The target was the putative mRNA interferase YoeB from Bacteroidota.

Target sequence: MEVVYKEKALKDLLYWKKSGDLNAQHKISKLVYDIQLHPKTGLGKPEELKYELSGLWSRKIDKKNRLIYEIHKDCIHILSMLGHYSDK

Starting antibody Fv, with the heavy and light chains each numbered sequentially: VH: QVQLQQSGAELAKPGASVNLSCKASGYTFTNYFMHWVKQRPGQGLEWIGYILPALDYTSYNQQFKDKATLTADKSSSTAYMQLSRLTYEDSSVYYCARSPVITLLFIGPMDVWGTGTTVTVSS VL: DVLMTQIPLSLPVSLGDQASISCRSSQNIDVDIDFTALEWYLQKPGQSPKLLIYKASNRFSGVPDRFSGSGSGTDFTLKISRVEAEDLGVYYCFQNKDDPFTFGSGTKLEIK

Computed backbone of the complex, before any changes:
């Protein structure tokens, strides 16, 4: 299943590289591989988001950060991987 | 169908520059790394570097930093490598190859390769 | 630079034999407990390299199950359980953990 990184997610990839946070980058890599195998279950406490975020899915990177994605028939769209959707 | 089509053979003189192209089709060009790999006649493979076109993000083998320049044209789905200040040691086959992005630290495998471009440097 | 040492450099075999190719890295290339940045490529005569194995032991799509990769840390092995004529060529290991990424010197698999 192809993974497509949207504009925000691409900037977040660059953020994580520049941050030097090896643990977060390891976790992100595991989540991306896991999402490709089973997009609705598995690592990082998969959660379908509700209300204004309905149709999006979340996986936990760490305490403050989530990977947000959208499941399509033939691909996964990664929307962001920095910050938490409940934060201001 | 994923394909990487490389430009034709180059004949150049010492001191010149050449620009090699790699045209991608059948996938989201901007979301994959494009690697370049050198192979001297009868010898093994050397990694030159990669570009991620979506971010114009490059990484180079330091041995090639002053030799190779990697660019990409997103509108034509084409990656380029310019080889500068050519010497006889630059005579080789040059491959492009794509790999999936996982993160900018964790690089996926080179799962599709171009057919190679032969560069011959002679006076 | 991470040096990738392949043994043997040339491996003459008969069709149907088992073949074993060793690759050793000068540094640990494990990224995580189940992620090793080690790949195997086959270059047949006159062709571009083709991916066989990634993450040390994962067969790429379409690669026959007679190919198997193993190892971690610094020591890796590619095995071919029953060599066929289409398996002939040069095998390269490749690490992509540390810059610059590096290939092994290659192992030529050829018929006796």
């Amino acid at each position: 299943m192809e993974v497509v990184y949207k504009e925000k997610a691409l900037k977040d990839l660059l953020y994580w590289k520049k941050s030097g946070d090896l643990n977060a980058q390891h976790k992100i890599s595991k989540l991306v591989y896991d999402i490709q195998l089973h997009p609705k279950t598995g690592l990082g406490k998969p959660e379908e988001l509700k209300y204004e975020l309905s149709g999006l899915w979340s996986r936990k990177i760490d305490k403050k950060n989530r990977l947000i994605y959208e499941i399509h028939k033939d691909c996964i769209h990664i929307l962001s991987m920095l910050g938490h959707y409940s934060d201001k | 169908q994923v394909q990487l089509q490389q430009s034709g053979a180059e004949l150049a003189k010492p001191g010149a520059s050449v620009n090699l192209s790699c045209k991608a089709s059948g996938y989201t060009f901007t979301n994959y790394f494009m690697h370049w790999v050198k192979q001297r006649p009868g010898q093994g493979l050397e990694w030159i570097g990669y570009i991620l076109p979506a971010l114009d993000y490059t990484s180079y083998n330091q041995q090639f930093k002053d030799k190779a320049t990697l660019t990409a044209d997103k509108s034509s789905s084409t990656a380029y490598m310019q080889l500068s200040r050519l010497t006889y040691e630059d005579s080789s086959v040059y491959y492009c190859a794509r790999s999936p992005v996982i993160t900018l630290l964790f690089i996926g495998p080179m799962d599709v390769w171009g057919t190679g471009t032969t560069v011959t440097v002679s006076s | 630079d991470v040096l990738m040492t392949q043994i043997p450099l040339s491996l003459p075999v008969s069709l149907g034999d088992q073949a074993s190719i060793s690759c050793r890295s000068s540094q640990n290339i494990d990224v995580d407990i189940d992620f090793t940045a080690l790949e195997w490529y086959l270059q047949k005569p006159g062709q571009s390299p083709k991916l066989l194995i990634y993450k040390a032991s994962n067969r790429f799509s379409g690669v026959p199950d007679r190919f198997s990769g193993s190892g971690s840390g610094t020591d890796f092995t590619l095995k071919i359980s029953r060599v066929e004529a289409e398996d002939l060529g040069v095998y390269y290991c490749f690490q992509n953990k540390d810059d610059p990424f590096t290939f092994g010197s290659g192992t030529k698999l050829e018929i006796k």

All structures, and all gains and losses in binding, were computed rather than measured.

The first step changed heavy Ala54 to Met, Leu55 to Val and Leu105 to Met, and was predicted to be unfavorable. In CDR-H2, heavy Met54 reached target Glu7, and both new residues kept contact with target Leu10. In CDR-H3, heavy Met105 extended its packing from target Gln25 to Leu22 and His26. However, heavy Val101 lost its backbone hydrogen bond to target Tyr5, and heavy Ile102 and Phe106 each lost some packing, which may have outweighed the gains. The starting design remained the parent.

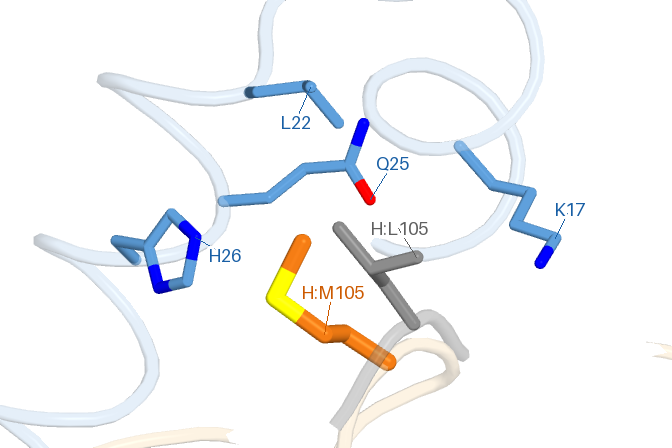
Heavy Leu105 to Met near target Lys17, Leu22, Gln25 and His26, with the old side chain gray, the new one orange and target residues blue. In every panel, a dashed line is a polar contact in that particular model; the discussion ignores those that don't recur across predictions.

Heavy Ala54 to Leu with Val101 to Ile likely disfavored complex formation, and by a wide margin. Heavy Leu54 added contact with target Glu7, while heavy Ile101 reached target Leu10 but gave up the backbone hydrogen bond to Tyr5. Target Tyr33 also lost contact with heavy Ile102 and light Phe35. The added bulk may have unseated neighboring loops, and neither substitution was kept.

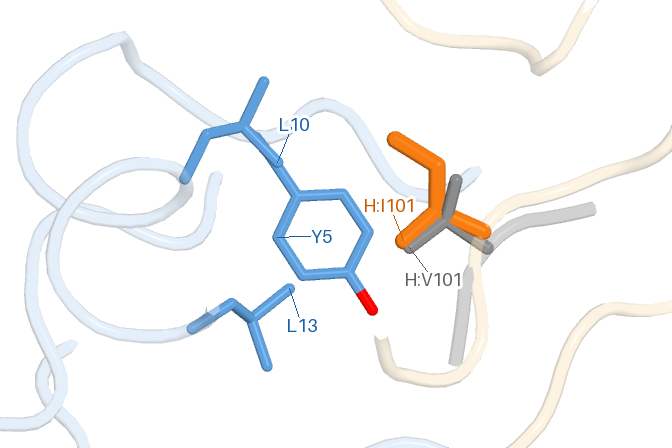
Heavy Val101 to Ile, with target Tyr5, Leu10 and Leu13.

With heavy Leu55 to Lys, heavy Val101 to Thr and light Asp32 to Tyr, the predicted interaction suffered badly. The variant could not be placed reliably on the target and was dropped. Judging from the parent, it put polar groups against target Leu10 and Tyr5 and removed the CDR-L1 salt bridge to target Lys30, any of which could have been costly.

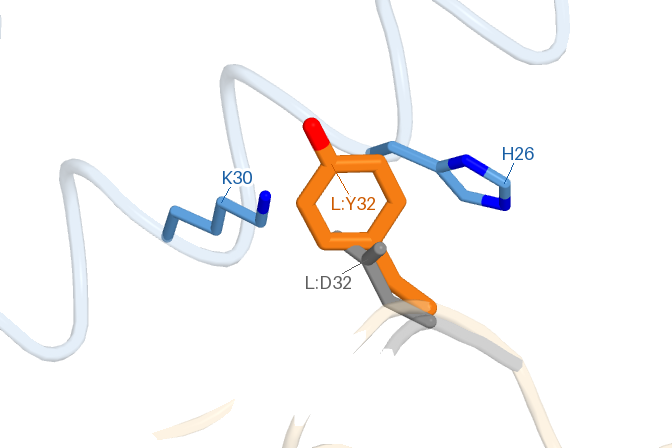
Light Asp32 to Tyr, overlaid on the parent's pose, with target His26 and Lys30.

Our calculations indicated that heavy Thr103 to Leu with Leu104 to Val disfavored complex formation. The binder shifted: heavy Leu103 lay against target Tyr5, Ser29 and Val32, whereas threonine had met Leu13, Ile28 and Ser29. Heavy Val104 left target Leu13, Leu14 and Lys17 and only grazed Gln25, His26 and Ser29. Both CDR-H3 backbone hydrogen bonds to target Tyr5 disappeared, suggesting a poorly seated loop. The parent stayed.

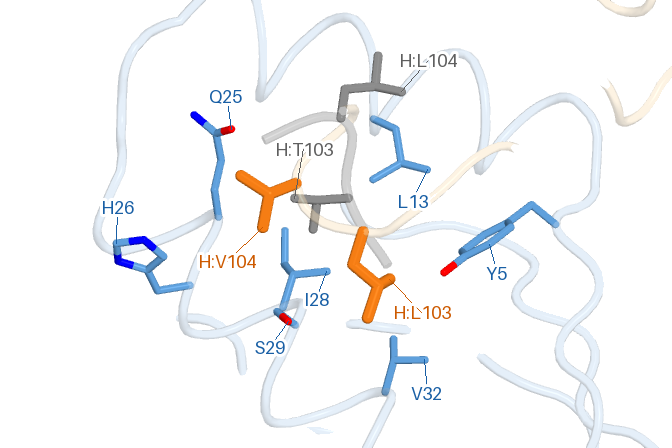
Heavy Thr103 to Leu and Leu104 to Val, with target Tyr5, Leu13, Gln25, His26, Ile28, Ser29 and Val32.

A variant carrying heavy Ala54 to Tyr and Thr103 to Asn was built from the parent, and was predicted to be much the weaker binder. Heavy Tyr54 hydrogen-bonded to target Glu7, and heavy Asn103 to target Ser29. Yet the threonine's packing was gone, as was the bond from heavy Val101 to target Tyr5. New hydrogen bonds must repay the cost of displacing water, and these apparently did not offset the losses. The variant was set aside.

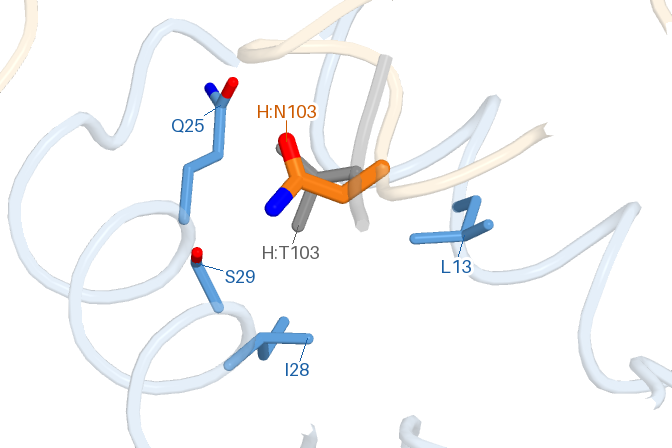
Heavy Thr103 to Asn, with target Leu13, Gln25, Ile28 and Ser29.

When heavy Val101 to Leu and Leu104 to Tyr were applied, computed binding went down. Heavy Leu101 reached target Leu13 but lost the backbone hydrogen bond to Tyr5. Heavy Tyr104 rested on target His26, away from Leu13, Leu14 and Lys17. A new hydrogen bond from heavy Thr103 to target Ser29 seemed insufficient compensation, and the parent was retained.

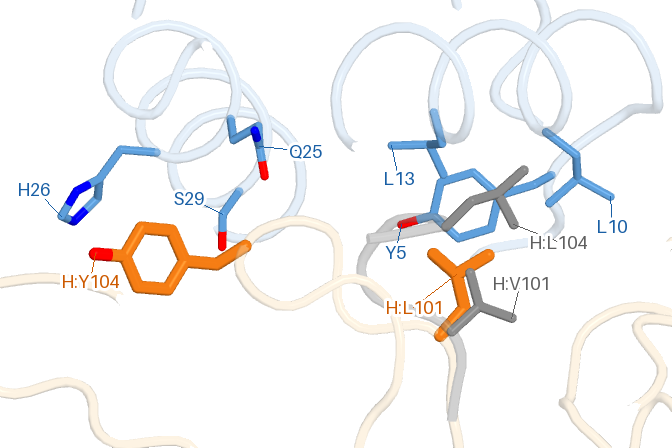
Heavy Leu104 to Tyr and Val101 to Leu, with the parent overlaid on the new pose, near target Tyr5, Leu13 and His26.

The next step combined heavy Ile102 to Leu, Thr103 to Ala and Leu105 to Arg, and the prediction was favorable. The pose changed. Heavy Leu102 left target Tyr5, Ser29, Val32 and Tyr33 and only brushed Leu13. Heavy Ala103 stayed against target Ile28 and Ser29, and the backbone of heavy Arg105 bonded to target Gln25. Heavy Asn31, Leu55 and Val101 gained packing on target Val4, Lys11 and Leu10, respectively.

Both CDR-H3 backbone bonds to target Tyr5 were lost, so they were dispensable in this arrangement. The small alanine may have let the loop settle differently, although its effect was not isolated. This variant became the parent.

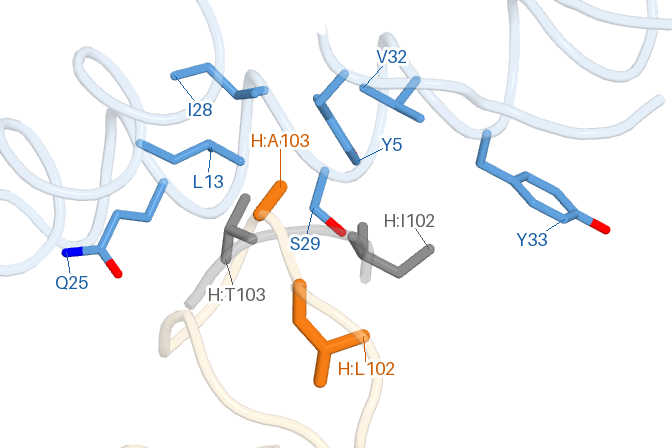
Heavy Thr103 to Ala and Ile102 to Leu, with target Tyr5, Leu13, Ile28, Ser29, Val32 and Tyr33.

Heavy Arg105 to Pro with light Asp32 to Gly likely favored complex formation. Heavy Pro105 lost the bond to target Gln25 and made no lasting contact. Light Gly32 only skimmed target Leu22, whereas the aspartate had hydrogen-bonded to target His26 in the parent. The contacts did not explain the gain, though proline might have steadied the loop. Both substitutions were carried forward.

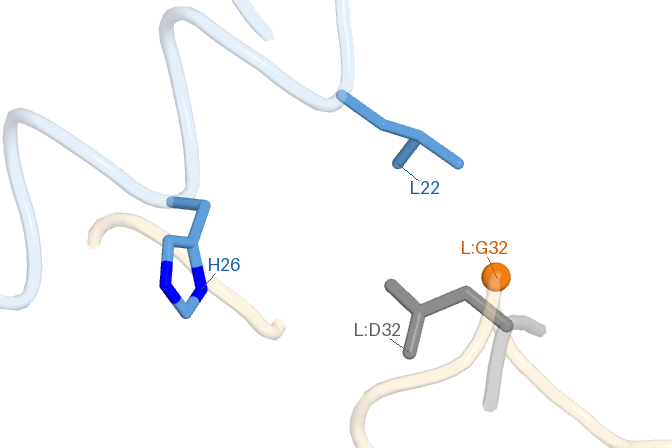
Light Asp32 to Gly, with target Leu22 and His26.

After heavy Val101 to Trp and Leu104 to Thr, the modelled interaction suffered greatly. The tryptophan spread over target Tyr5, Leu10, Leu13 and Leu14, and the binder moved. Heavy Thr104 exchanged target Gln25 and His26 for Leu13, heavy Ala103 came off target Ile28 and Ser29, and heavy Phe106 lost target Leu13. The large ring probably gained its contacts at the expense of the rest of CDR-H3. The pair was discarded.

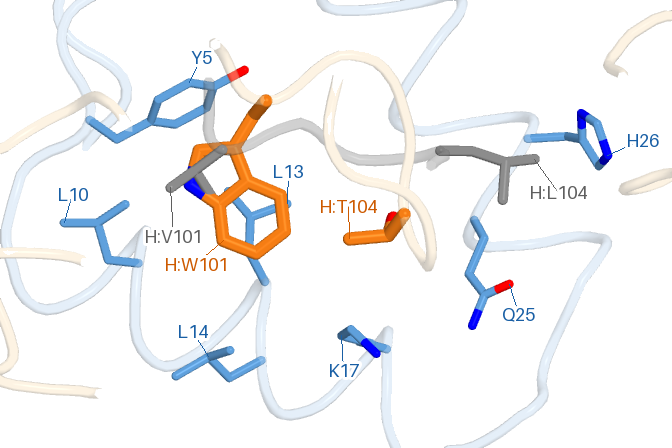
Heavy Val101 to Trp and Leu104 to Thr, with target Tyr5, Leu10, Leu13, Leu14, Gln25 and His26.

The calculations indicated that heavy Leu55 to Val with light Gly32 to Leu disfavored complex formation. Light Leu32 gained packing on target His26, but heavy Val55 touched only target Lys11 and no longer Leu10. The shorter side chain seemed less able to span that part of the helix. The parent was unchanged.

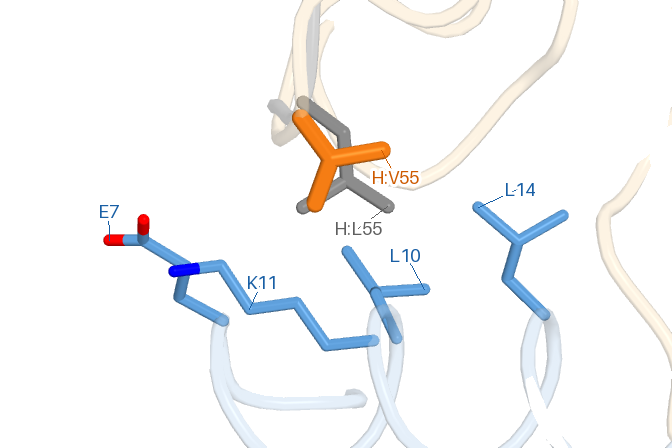
Heavy Leu55 to Val, with target Glu7, Leu10, Lys11 and Leu14.

Heavy Asn31 to Lys and Val101 to Asp were built into the parent, giving a far weaker predicted binder. No dependable pose emerged. In the parent, heavy Asn31 in CDR-H1 hydrogen-bonded to the backbone of target Tyr5, and heavy Val101 lay against target Leu10. Losing that bond or burying a charge beside leucine could have been responsible. Neither substitution was retained.

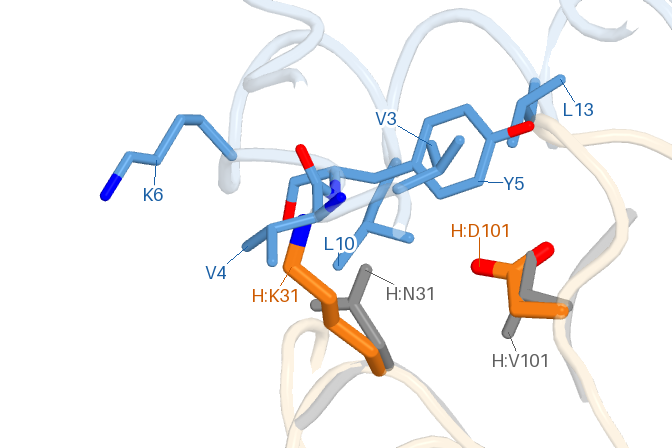
Heavy Asn31 to Lys and Val101 to Asp, overlaid on the parent's pose, with target Val4, Tyr5, Leu10 and Leu13.

On applying heavy Leu55 to Thr and Leu104 to Thr, expected binding fell sharply. Heavy Thr55 kept target Lys11 but lost Leu10, which heavy Leu52 now touched. Heavy Thr104 stayed on target His26 and traded packing on Gln25 for a hydrogen bond to its backbone. The short, polar side chains presumably buried less nonpolar surface than the leucines, which were kept.

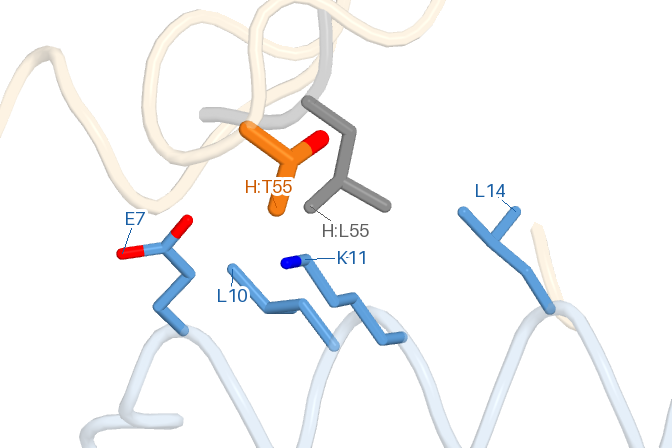
Heavy Leu55 to Thr, with target Glu7, Leu10, Lys11 and Leu14.

Heavy Leu104 to Ile with Phe106 to Tyr was computed to be strongly unfavorable. Both positions kept their partners: target Gln25 and His26 for heavy Ile104, and target Leu13, Leu14 and Lys17 for heavy Tyr106. Heavy Asn31 lost its packing on target Tyr5, but the contacts hardly explained so large a drop. The parent stood.

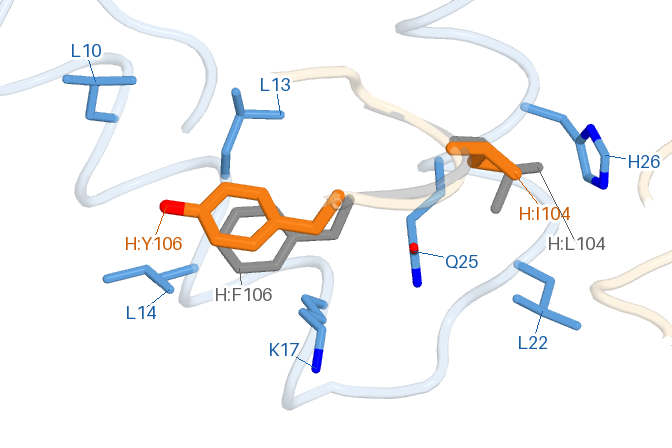
Heavy Leu104 to Ile and Phe106 to Tyr, with target Leu13, Leu14, Lys17, Gln25 and His26.

Heavy Val101 to Lys, heavy Ala103 to Gln and light Asp34 to Leu likely disfavored complex formation severely. Without a trustworthy pose, only the parent offered clues. Long polar side chains replaced small ones facing target Leu10 and Ile28, and leucine could not reproduce the side-chain hydrogen bonding of light Asp34, which had bonded to target His26. All three were dropped.

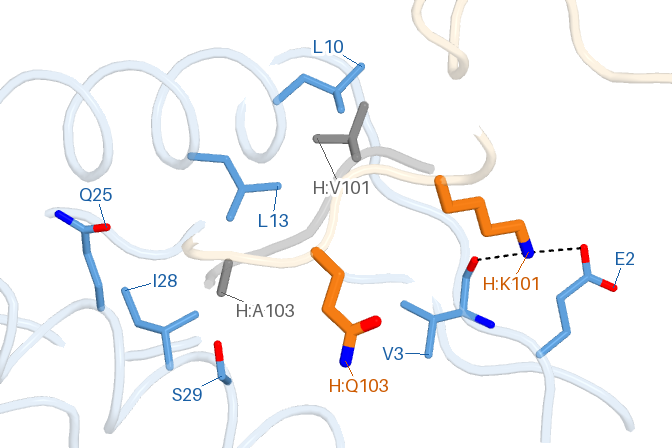
Heavy Val101 to Lys and Ala103 to Gln, with target Leu10, Leu13, Gln25, Ile28 and Ser29.

With heavy Ala54 to Gly and Leu104 to Phe, the predicted interaction benefited. Heavy Gly54, like alanine, only grazed target Glu7 and Leu10, and heavy Phe104 stayed on target Gln25 and His26. Nearby, heavy Leu55 gained target Leu14, and heavy Val101 moved from target Leu10 to Tyr5 and Leu13. The ring may have suited the flat amide and imidazole groups, or glycine may have let CDR-H2 sit closer. The pair was carried forward.

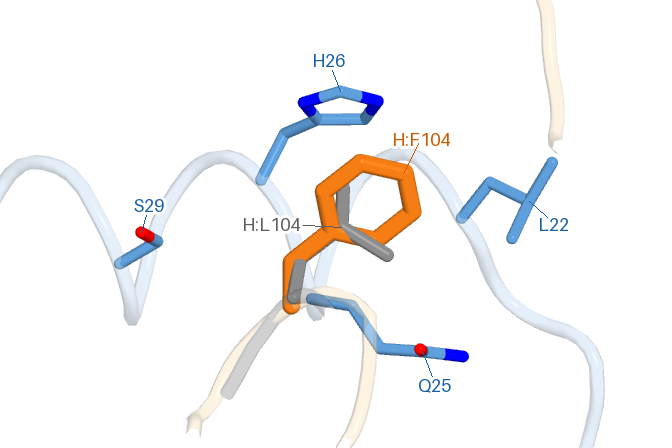
Heavy Leu104 to Phe, with target Leu22, Gln25, His26 and Ser29.

Our calculations indicated that heavy Leu55 to Tyr, Ala103 to His and Phe106 to Gln strongly disfavored complex formation. The binder's placement was uncertain. The new rings may have crowded the target helices, while glutamine removed the aromatic cover over target Leu13, Leu14 and Lys17. The variant was not kept.

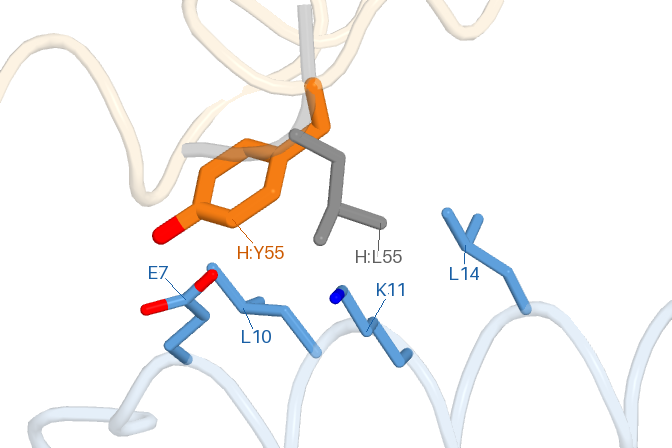
Heavy Leu55 to Tyr, with target Glu7, Leu10, Lys11 and Leu14.

The best design carried heavy Gly54, Leu102, Ala103, Phe104 and Pro105 with light Gly32. It was predicted to bind far better than the start, and its interface was modelled with confidence.

Final sequence: VH: QVQLQQSGAELAKPGASVNLSCKASGYTFTNYFMHWVKQRPGQGLEWIGYILPGLDYTSYNQQFKDKATLTADKSSSTAYMQLSRLTYEDSSVYYCARSPVLAFPFIGPMDVWGTGTTVTVSS VL: DVLMTQIPLSLPVSLGDQASISCRSSQNIDVGIDFTALEWYLQKPGQSPKLLIYKASNRFSGVPDRFSGSGSGTDFTLKISRVEAEDLGVYYCFQNKDDPFTFGSGTKLEIK

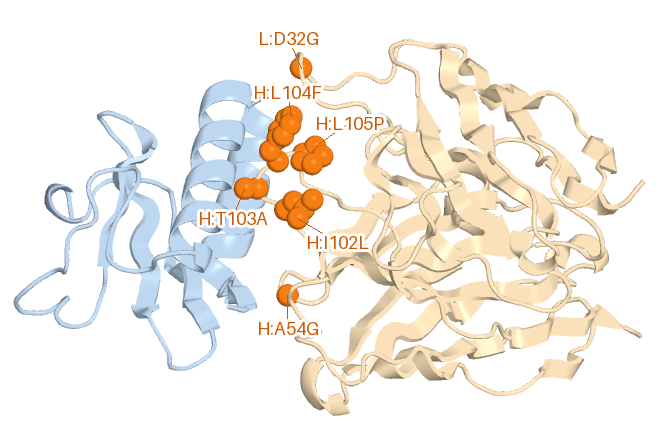
The final complex, with the target pale blue, the binder pale orange and side chains that differ from the start as orange spheres.

The predictions favored a largely hydrophobic heavy-chain surface against the target helices, although every step combined substitutions, so single-position preferences remained inferences. Heavy Leu55 spanned target Leu10, Lys11 and Leu14, heavy Tyr57 covered target Leu14 and Lys18, and compact heavy Val101 met target Tyr5 and Leu13. Small heavy Ala103 fitted target Ile28 and Ser29. Phenylalanine suited heavy 104, against target Gln25 and His26, and heavy 106, against target Leu13, Leu14 and Lys17. Polar residues served along the target strand, where heavy Thr28 bonded to target Glu2 and heavy Asn31 to the backbone of target Tyr5.

The predictions disfavored variants with larger residues at heavy 54 or 103, extra bulk or polarity at heavy 101, beta-branched residues at heavy 104, or any tested replacement of heavy Leu55 or Phe106. They generally rewarded the fit of the loops as a whole over extra contacts from one side chain.